Shaping a nanobody against haloacid dehalogenase

An arginine stood on a helix of the target, haloacid dehalogenase, offering both a charged tip for hydrogen bonds and a long stem to pack against. Around it lay a mostly helical surface of mixed polar and nonpolar character. No experiments were done: every structure and outcome here came from computational prediction.

Target sequence: MQAIIFDCDGVLADTERDGHLPAFNCTFREVGLPLEWTVEEYAHLVHIGGGKERMATLFDGPLRGTRWDVDRTEQTALLADWHRRKTQHYVDLVASGALPGRPGIRRITEDAATSGCLLAVASTSAEVSVRTVLEHVVGNELASRFSIFAGDIVAAKKPAPDIYLHALKDLEVPASAALVIEDSGIGCQAAIAAGLRVVVTTSIFTGGDDFSGAATVLSSLGDPDLERAITQSSAAGLDWPDVVGFDDLARLFETDARLTGHVTAK

Starting nanobody: EVQLQESGGGLVQAGGSLRLSCAASGSDLIILLMGWYRQAPGKQREVVAVISISGTANYVDSVKGRFTISRDNAKNTVYLQMNSLKPEDTAVYYCNVFPNPPSIKGEWGKGTLVTVSS

The predicted pose of the binder on its target:
Amino acid sequence: MQAIIFDCDGVLADTERDGHLPAFNCTFREVGLPLEWTVEEYAHLVHIGGGKERMATLFDGPLRGTRWDVDRTEQTALLADWHRRKTQHYVDLVASGALPGRPGIRRITEDAATSGCLLAVASTSAEVSVRTVLEHVVGNELASRFSIFAGDIVAAKKPAPDIYLHALKDLEVPASAALVIEDSGIGCQAAIAAGLRVVVTTSIFTGGDDFSGAATVLSSLGDPDLERAITQSSAAGLDWPDVVGFDDLARLFETDARLTGHVTAK
Amino acid sequence: EVQLQESGGGLVQAGGSLRLSCAASGSDLIILLMGWYRQAPGKQREVVAVISISGTANYVDSVKGRFTISRDNAKNTVYLQMNSLKPEDTAVYYCNVFPNPPSIKGEWGKGTLVTVSS
Repeated sequence: MQAIIFDCDGVLADTERDGHLPAFNCTFREVGLPLEWTVEEYAHLVHIGGGKERMATLFDGPLRGTRWDVDRTEQTALLADWHRRKTQHYVDLVASGALPGRPGIRRITEDAATSGCLLAVASTSAEVSVRTVLEHVVGNELASRFSIFAGDIVAAKKPAPDIYLHALKDLEVPASAALVIEDSGIGCQAAIAAGLRVVVTTSIFTGGDDFSGAATVLSSLGDPDLERAITQSSAAGLDWPDVVGFDDLARLFETDARLTGHVTAK
Repeated sequence: EVQLQESGGGLVQAGGSLRLSCAASGSDLIILLMGWYRQAPGKQREVVAVISISGTANYVDSVKGRFTISRDNAKNTVYLQMNSLKPEDTAVYYCNVFPNPPSIKGEWGKGTLVTVSS
């Protein structure tokens, strides 16, 4: 295993519920919009791959008949402004310490760095948002060792493989030597379409997603003193501990290919 | 819950100044956004000024250059310095906050009346 490529949202931290949703609602309050998204409403929006695109849905619904019921040119300008504000609120929220890293992420990152494994993040979120979460979760020294592939750097977003293919090319690593850690069905699909092995760690909005082709589906990577990992599904012949280590992940790349498989959706 | 304590309203002649303050209190309180809103008679409540935890301020156009919002994060207190007051600034002024975590509810206070006489 030569590289680990992490998704950001739902993988490094529970960013959708505890970061992005509050940041959107903070922006709506700041600019005087007459609405807030609930967790239930937001759960329907998380399948949309970009923050501007999520906010754009407001013009087809609650903003009709209001002073914000404006033409597409003005909508584009409003969305750019709102997205900039939301990004700053997200950064401020992460800096306040209210968004802890997910179990095992820091530990696996430390072990990967010690082993000479390349580290990367591949995400559709804004680069500054991704960098801020990464620095908070793993610390500034380890974060400086990551390659960050974020924002609008590819034409096609997940579930298209483009971000992962871009990452492999830039890292100069073959797909057969890299692992993806994902939380979502659309991210899992993107990684598999890029020819990558995938370990899924489900998050609050993704537990019901289709993870066909993943090597395993876990609740998290686990930590010895915190949350333990629960194997939700796994390829035949794979057995996962309740604290997943770097060596456990590296075993997916051992020469006994008969023990390497994928999860099939029902 | 967040508890809000507003002060500083009153009667002032046009061209005068007032300073509003609002303290927010609660255990382990992180406030992402603090703001002042106003409601004139017969109108809906509107945003006047807001300030983020990093100190970035935003103002409605009608008060830009006349009003200054500031916050003291150690005291969880927001201020509104209102200069060059006009009769159209007459309203009930409300403090509100956006706390973290979102499960902590921020309620509207009773407001403070600002009356600007011509």

Residues are numbered sequentially along each chain, not by an antibody scheme. All replacements were in the nanobody, whose binding loops are CDR1, CDR2 and CDR3. Each candidate was built from, and compared with, the best design so far, called the baseline.

1. With p.Leu32Ile + p.Ile53Ser + p.Pro102Ser, predicted affinity was lower. The original residues, one in each loop, had rested against the target's Leu93, Asp92 and Pro22, respectively. The serines removed nonpolar surface and isoleucine moved a branch nearer the backbone, perhaps loosening the fit, but no reliable pose emerged to confirm it.

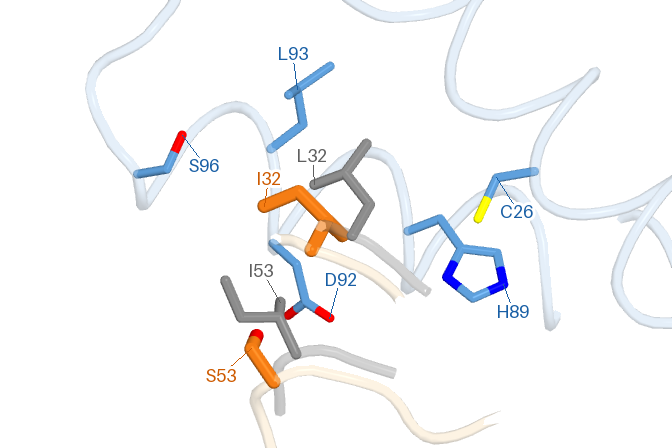
Replacements p.Leu32Ile and p.Ile53Ser near target Asp92 and Leu93, with old side chains gray, new ones orange and target residues blue. Each close-up shows one of several predicted models, with close polar atoms joined by dashes; a bond that most other predictions lack is treated as absent in the text.

2. The predicted effect of p.Leu32Met + p.Phe98Leu was negative. Leu32 had touched the target's Leu93, while Phe98 in CDR3 had lain across its Pro22, Asn25, Cys26 and Arg29. Leucine may have covered that patch less well than a flat ring, though the candidate could not be placed confidently.

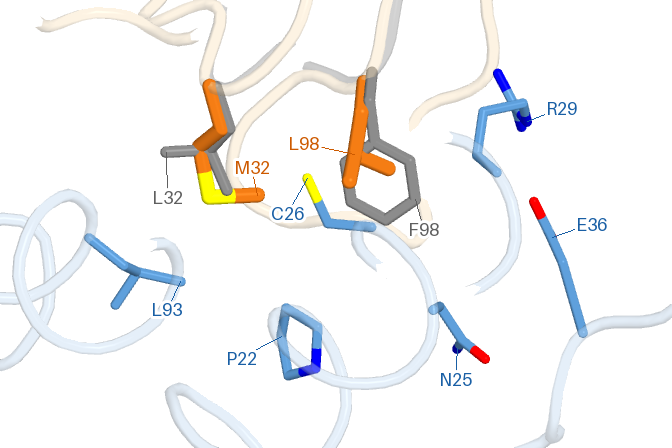
Replacements p.Phe98Leu and p.Leu32Met, overlaid on the earlier pose, near target Pro22, Cys26 and Leu93.

3. Predicted affinity was also lower for p.Ser54Gly + p.Asn58Thr, both in CDR2. Ser54 had hydrogen-bonded to the target's Asp92, and Asn58 had grazed its Glu30 and Arg85. Glycine lacks a hydroxyl to offer an acid, a plausible cost, but the new pose was uncertain.

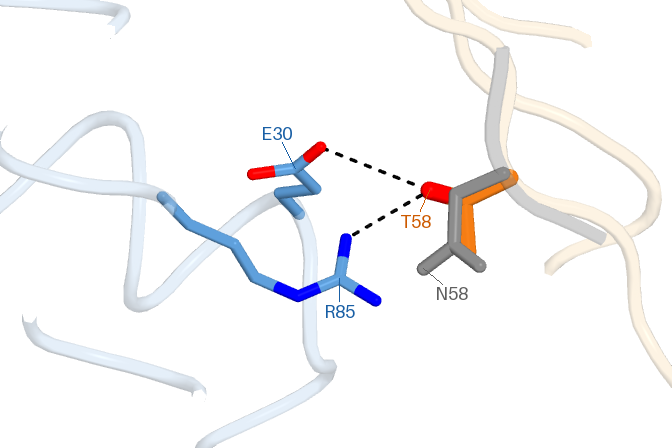
Replacement p.Asn58Thr near target Glu30 and Arg85.

4. For p.Ile53Leu + p.Gly55Arg, predicted affinity was much higher, and this became the baseline. Leu53 leaned on the target's Asp92 as isoleucine had, and position 55 found no steady partner before or after. The nanobody's Leu33 and Val97 even lost contact with target Arg29, so the contacts left the gain unexplained.

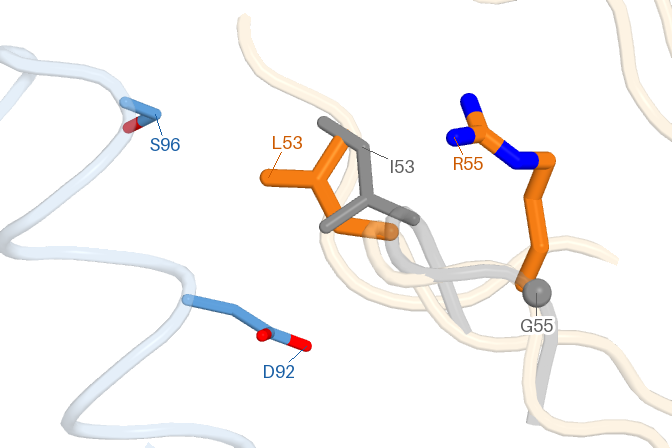
Replacements p.Ile53Leu and p.Gly55Arg near target Asp92 and Ser96.

5. The pair p.Leu53Arg + p.Arg55Gly had a strongly negative predicted effect. Arginine replaced the leucine lying against the target's Asp92, yet the opposite charges yielded no credible pose. Position 53 may favor nonpolar packing, although the loss of Arg55, despite its lack of steady contacts, could also have mattered.

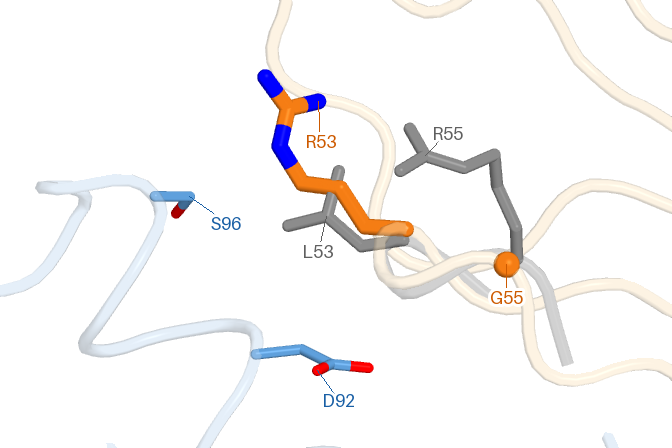
Replacements p.Leu53Arg and p.Arg55Gly near target Asp92 and Ser96.

6. With p.Pro99Leu + p.Pro102Gly + p.Gly106Ser, predicted affinity was far lower. None of these CDR3 positions had a steady target contact in the baseline, and the candidate's placement was unreliable. Proline restricts the backbone, so a change in loop shape was one possible cause.

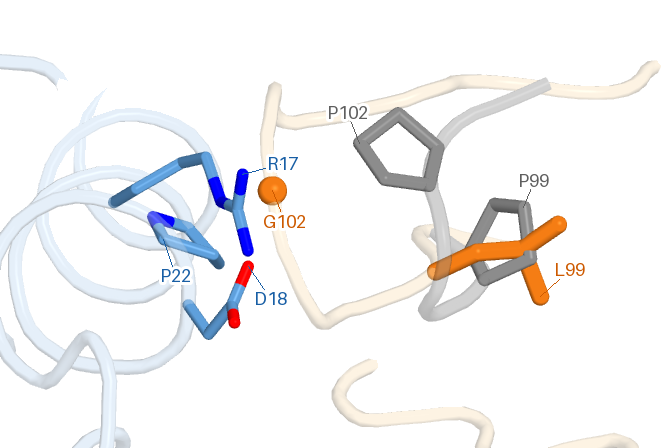
Replacements p.Pro102Gly and p.Pro99Leu, overlaid on the earlier pose, near target Arg17, Asp18 and Pro22.

7. The predicted effect of p.Ile30Val + p.Asn100Val + p.Pro102Gly was positive, making a new baseline. Val30 kept isoleucine's contact with the target's Ser96, and Gly102 had no steady partner. Where Asn100 had touched target Leu93, Val100 also reached Pro22, plausibly a good nonpolar match. The nanobody's Val97 regained its backbone hydrogen bond to target Arg29. No single replacement could be credited.

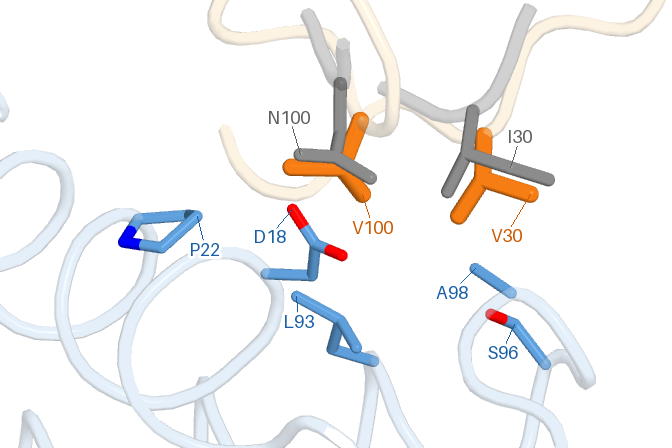
Replacements p.Asn100Val and p.Ile30Val near target Pro22, Leu93 and Ser96.

8. Predicted affinity was much lower with p.Leu33Phe + p.Phe98Tyr. Leu33 had nestled against the target's Cys26, Arg29 and Glu30, beside the patch covered by the nanobody's Phe98. Both side chains grew and may have crowded this helix, but there was no dependable pose to inspect.

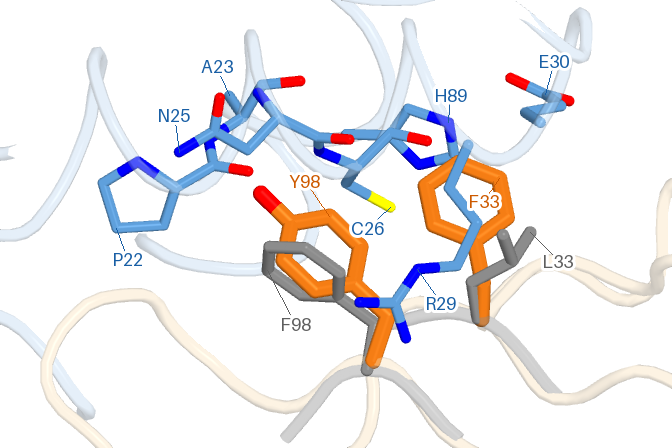
Replacements p.Phe98Tyr and p.Leu33Phe, overlaid on the earlier pose, near target Cys26, Arg29 and Glu30.

9. With p.Asp28Thr + p.Val50Ala + p.Gly106Ser, predicted affinity was higher, and the baseline moved again. Position 28 stayed without steady contacts, and Ala50 gave up valine's faint touch on target Glu30. Unlike glycine, Ser106 hydrogen-bonded to the target's Arg29 and Glu36, a likely contribution, since a hydroxyl can both accept and donate. The nanobody's framework Tyr37 also engaged Arg29, while its Asn96 switched from hydrogen bonding to packing there, and its Ser54 and Val97 lost backbone bonds. With Gly102 and Ser106 now both accepted, Leu99 became the main suspect in candidate 6.

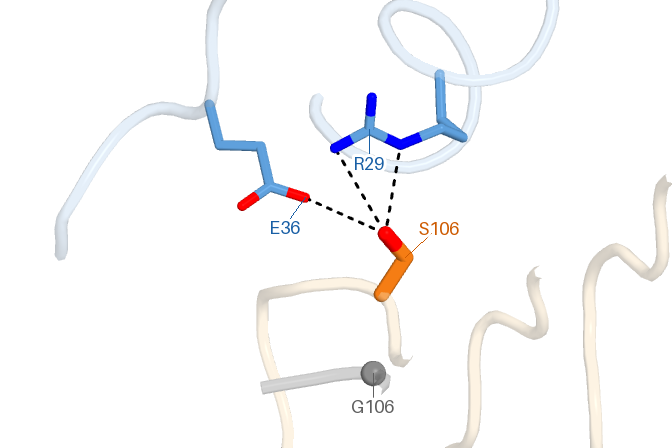
Replacement p.Gly106Ser near target Arg29 and Glu36.

10. Predicted affinity was about unchanged by p.Val100Tyr + p.Ile104Ser, so the baseline stayed. Tyr100 kept valine's contacts with the target's Leu93 and Ala98 and added Asp18 and Pro22. Ser104 traded isoleucine's hold on target Leu21, Pro22, Asn25, Thr38 and Val39 for a hydrogen bond to Glu36. Gains and losses may have cancelled.

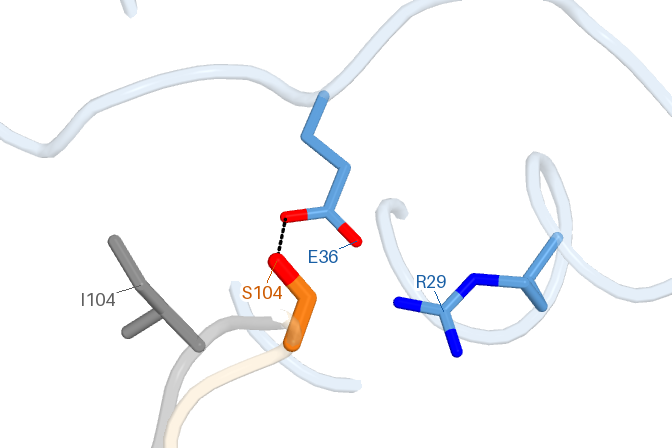
Replacement p.Ile104Ser, with the old binder overlaid on the new pose, near target Arg29 and Glu36.

11. The set p.Asn58Phe + p.Asn96Ala + p.Ser106Tyr had a large negative predicted effect. In the baseline, Asn58 hydrogen-bonded to the target's Arg85, Asn96 lay against its Arg29, and Ser106 linked Arg29 and Glu36. No trustworthy pose remained, perhaps because bulky rings and a short alanine could not reproduce these largely polar contacts.

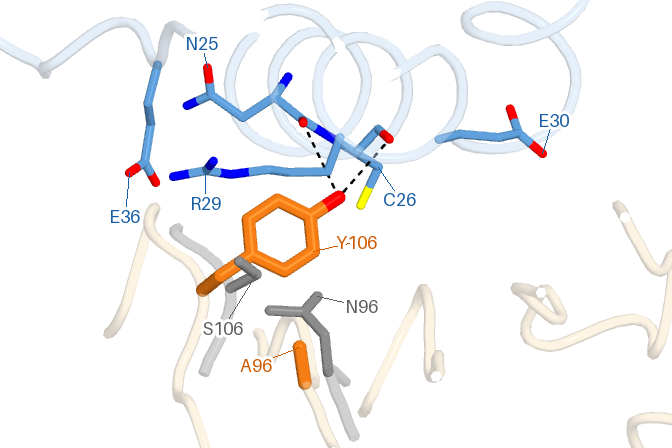
Replacements p.Ser106Tyr and p.Asn96Ala near target Arg29 and Glu36.

12. The predicted effect of p.Leu29Gly + p.Ser103Gly + p.Ile104Gly was roughly neutral, and the baseline was kept. Leu29 had lacked steady contacts, Ser103 had only brushed target Pro22, and Ile104 had packed broadly. None of the glycines held the target, while elsewhere the nanobody's Asn96 recovered its hydrogen bond to target Arg29. Ile104 thus seemed more dispensable than its contacts suggested.

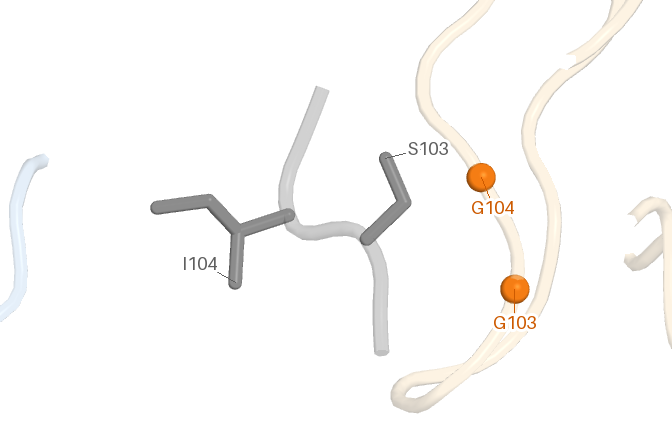
Replacements p.Ile104Gly and p.Ser103Gly, with the old binder overlaid on the new pose.

13. For p.Leu32Tyr + p.Phe98Trp + p.Ser106Glu, predicted affinity was far lower. Leu32 had fitted against the target's Cys26, Asp92 and Leu93, and Phe98 against its Pro22, Asn25 and Cys26. Larger rings may not have fitted, and glutamate could have repelled Ser106's former partner, target Glu36. Without a firm pose, these remained guesses.

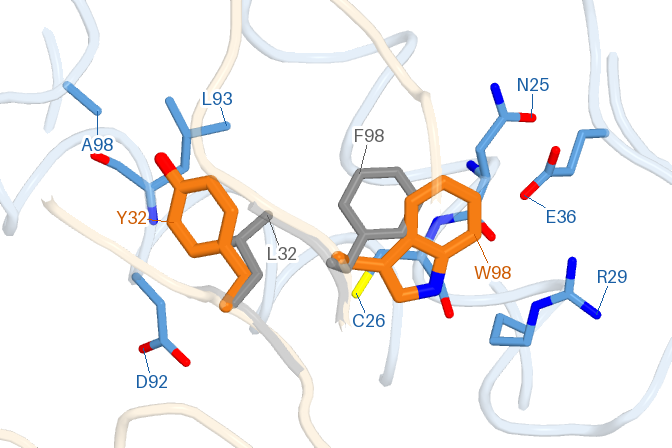
Replacements p.Leu32Tyr and p.Phe98Trp, overlaid on the earlier pose, near target Cys26, Arg29 and Leu93.

14. A strongly negative predicted effect followed p.Leu33His + p.Leu53Asn + p.Asn58Gln. Polar side chains replaced the leucines resting on the target's Cys26, Arg29, Glu30 and Asp92, and the amide that had bonded its Arg85 grew longer. The pose was unresolved, but even charged target residues may have been better served by nonpolar packing.

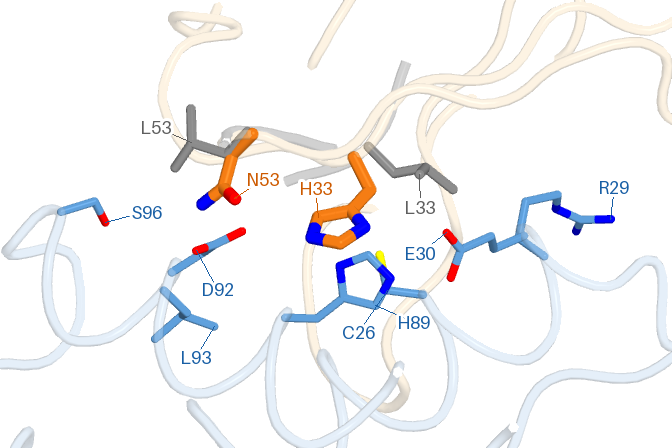
Replacements p.Leu33His and p.Leu53Asn, overlaid on the earlier pose, near target Cys26, Glu30 and Asp92.

Candidate 9 was the best overall, carrying the replacements from candidates 4, 7 and 9. Its predicted affinity was much higher than the starting design's, and its modelled interface was moderately confident.

Final nanobody: EVQLQESGGGLVQAGGSLRLSCAASGSTLVILLMGWYRQAPGKQREVVAAISLSRTANYVDSVKGRFTISRDNAKNTVYLQMNSLKPEDTAVYYCNVFPVPGSIKSEWGKGTLVTVSS

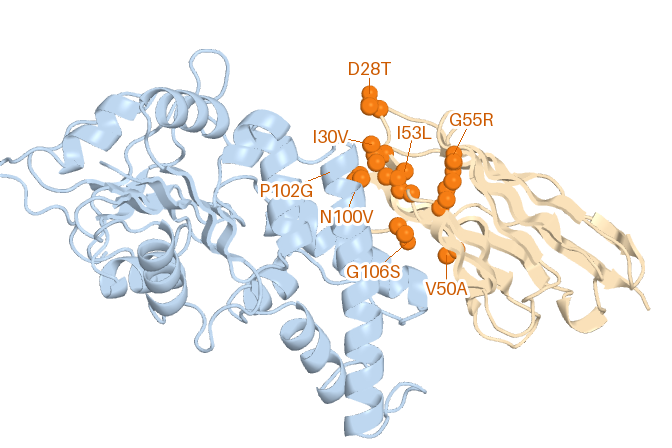
The final complex, with the target pale blue, the nanobody pale orange and side chains that differ from the start as orange spheres.

The predictions favored a nonpolar center on the nanobody: Leu32, Leu33 and Phe98 around the target's Cys26, Leu53 against its Asp92, and Val100 on its Leu93 and Ala98. Around that center they favored small polar side chains, with Ser54 bonding to target Asp92, Asn58 to Arg85, and Ser106 to Arg29 and Glu36. The nanobody's Tyr37, Asn96 and Trp108 further enclosed that arginine. Its Arg55 and Pro99 seemed worth keeping despite having no steady contacts, whereas positions 103 and 104 were tolerant.

The predictions argued against larger rings at nanobody positions 32, 33 and 98, shrinking Phe98, polar residues at 53, and bulky or acidic ones at 106. Because replacements always came in groups, each of these preferences remains an inference.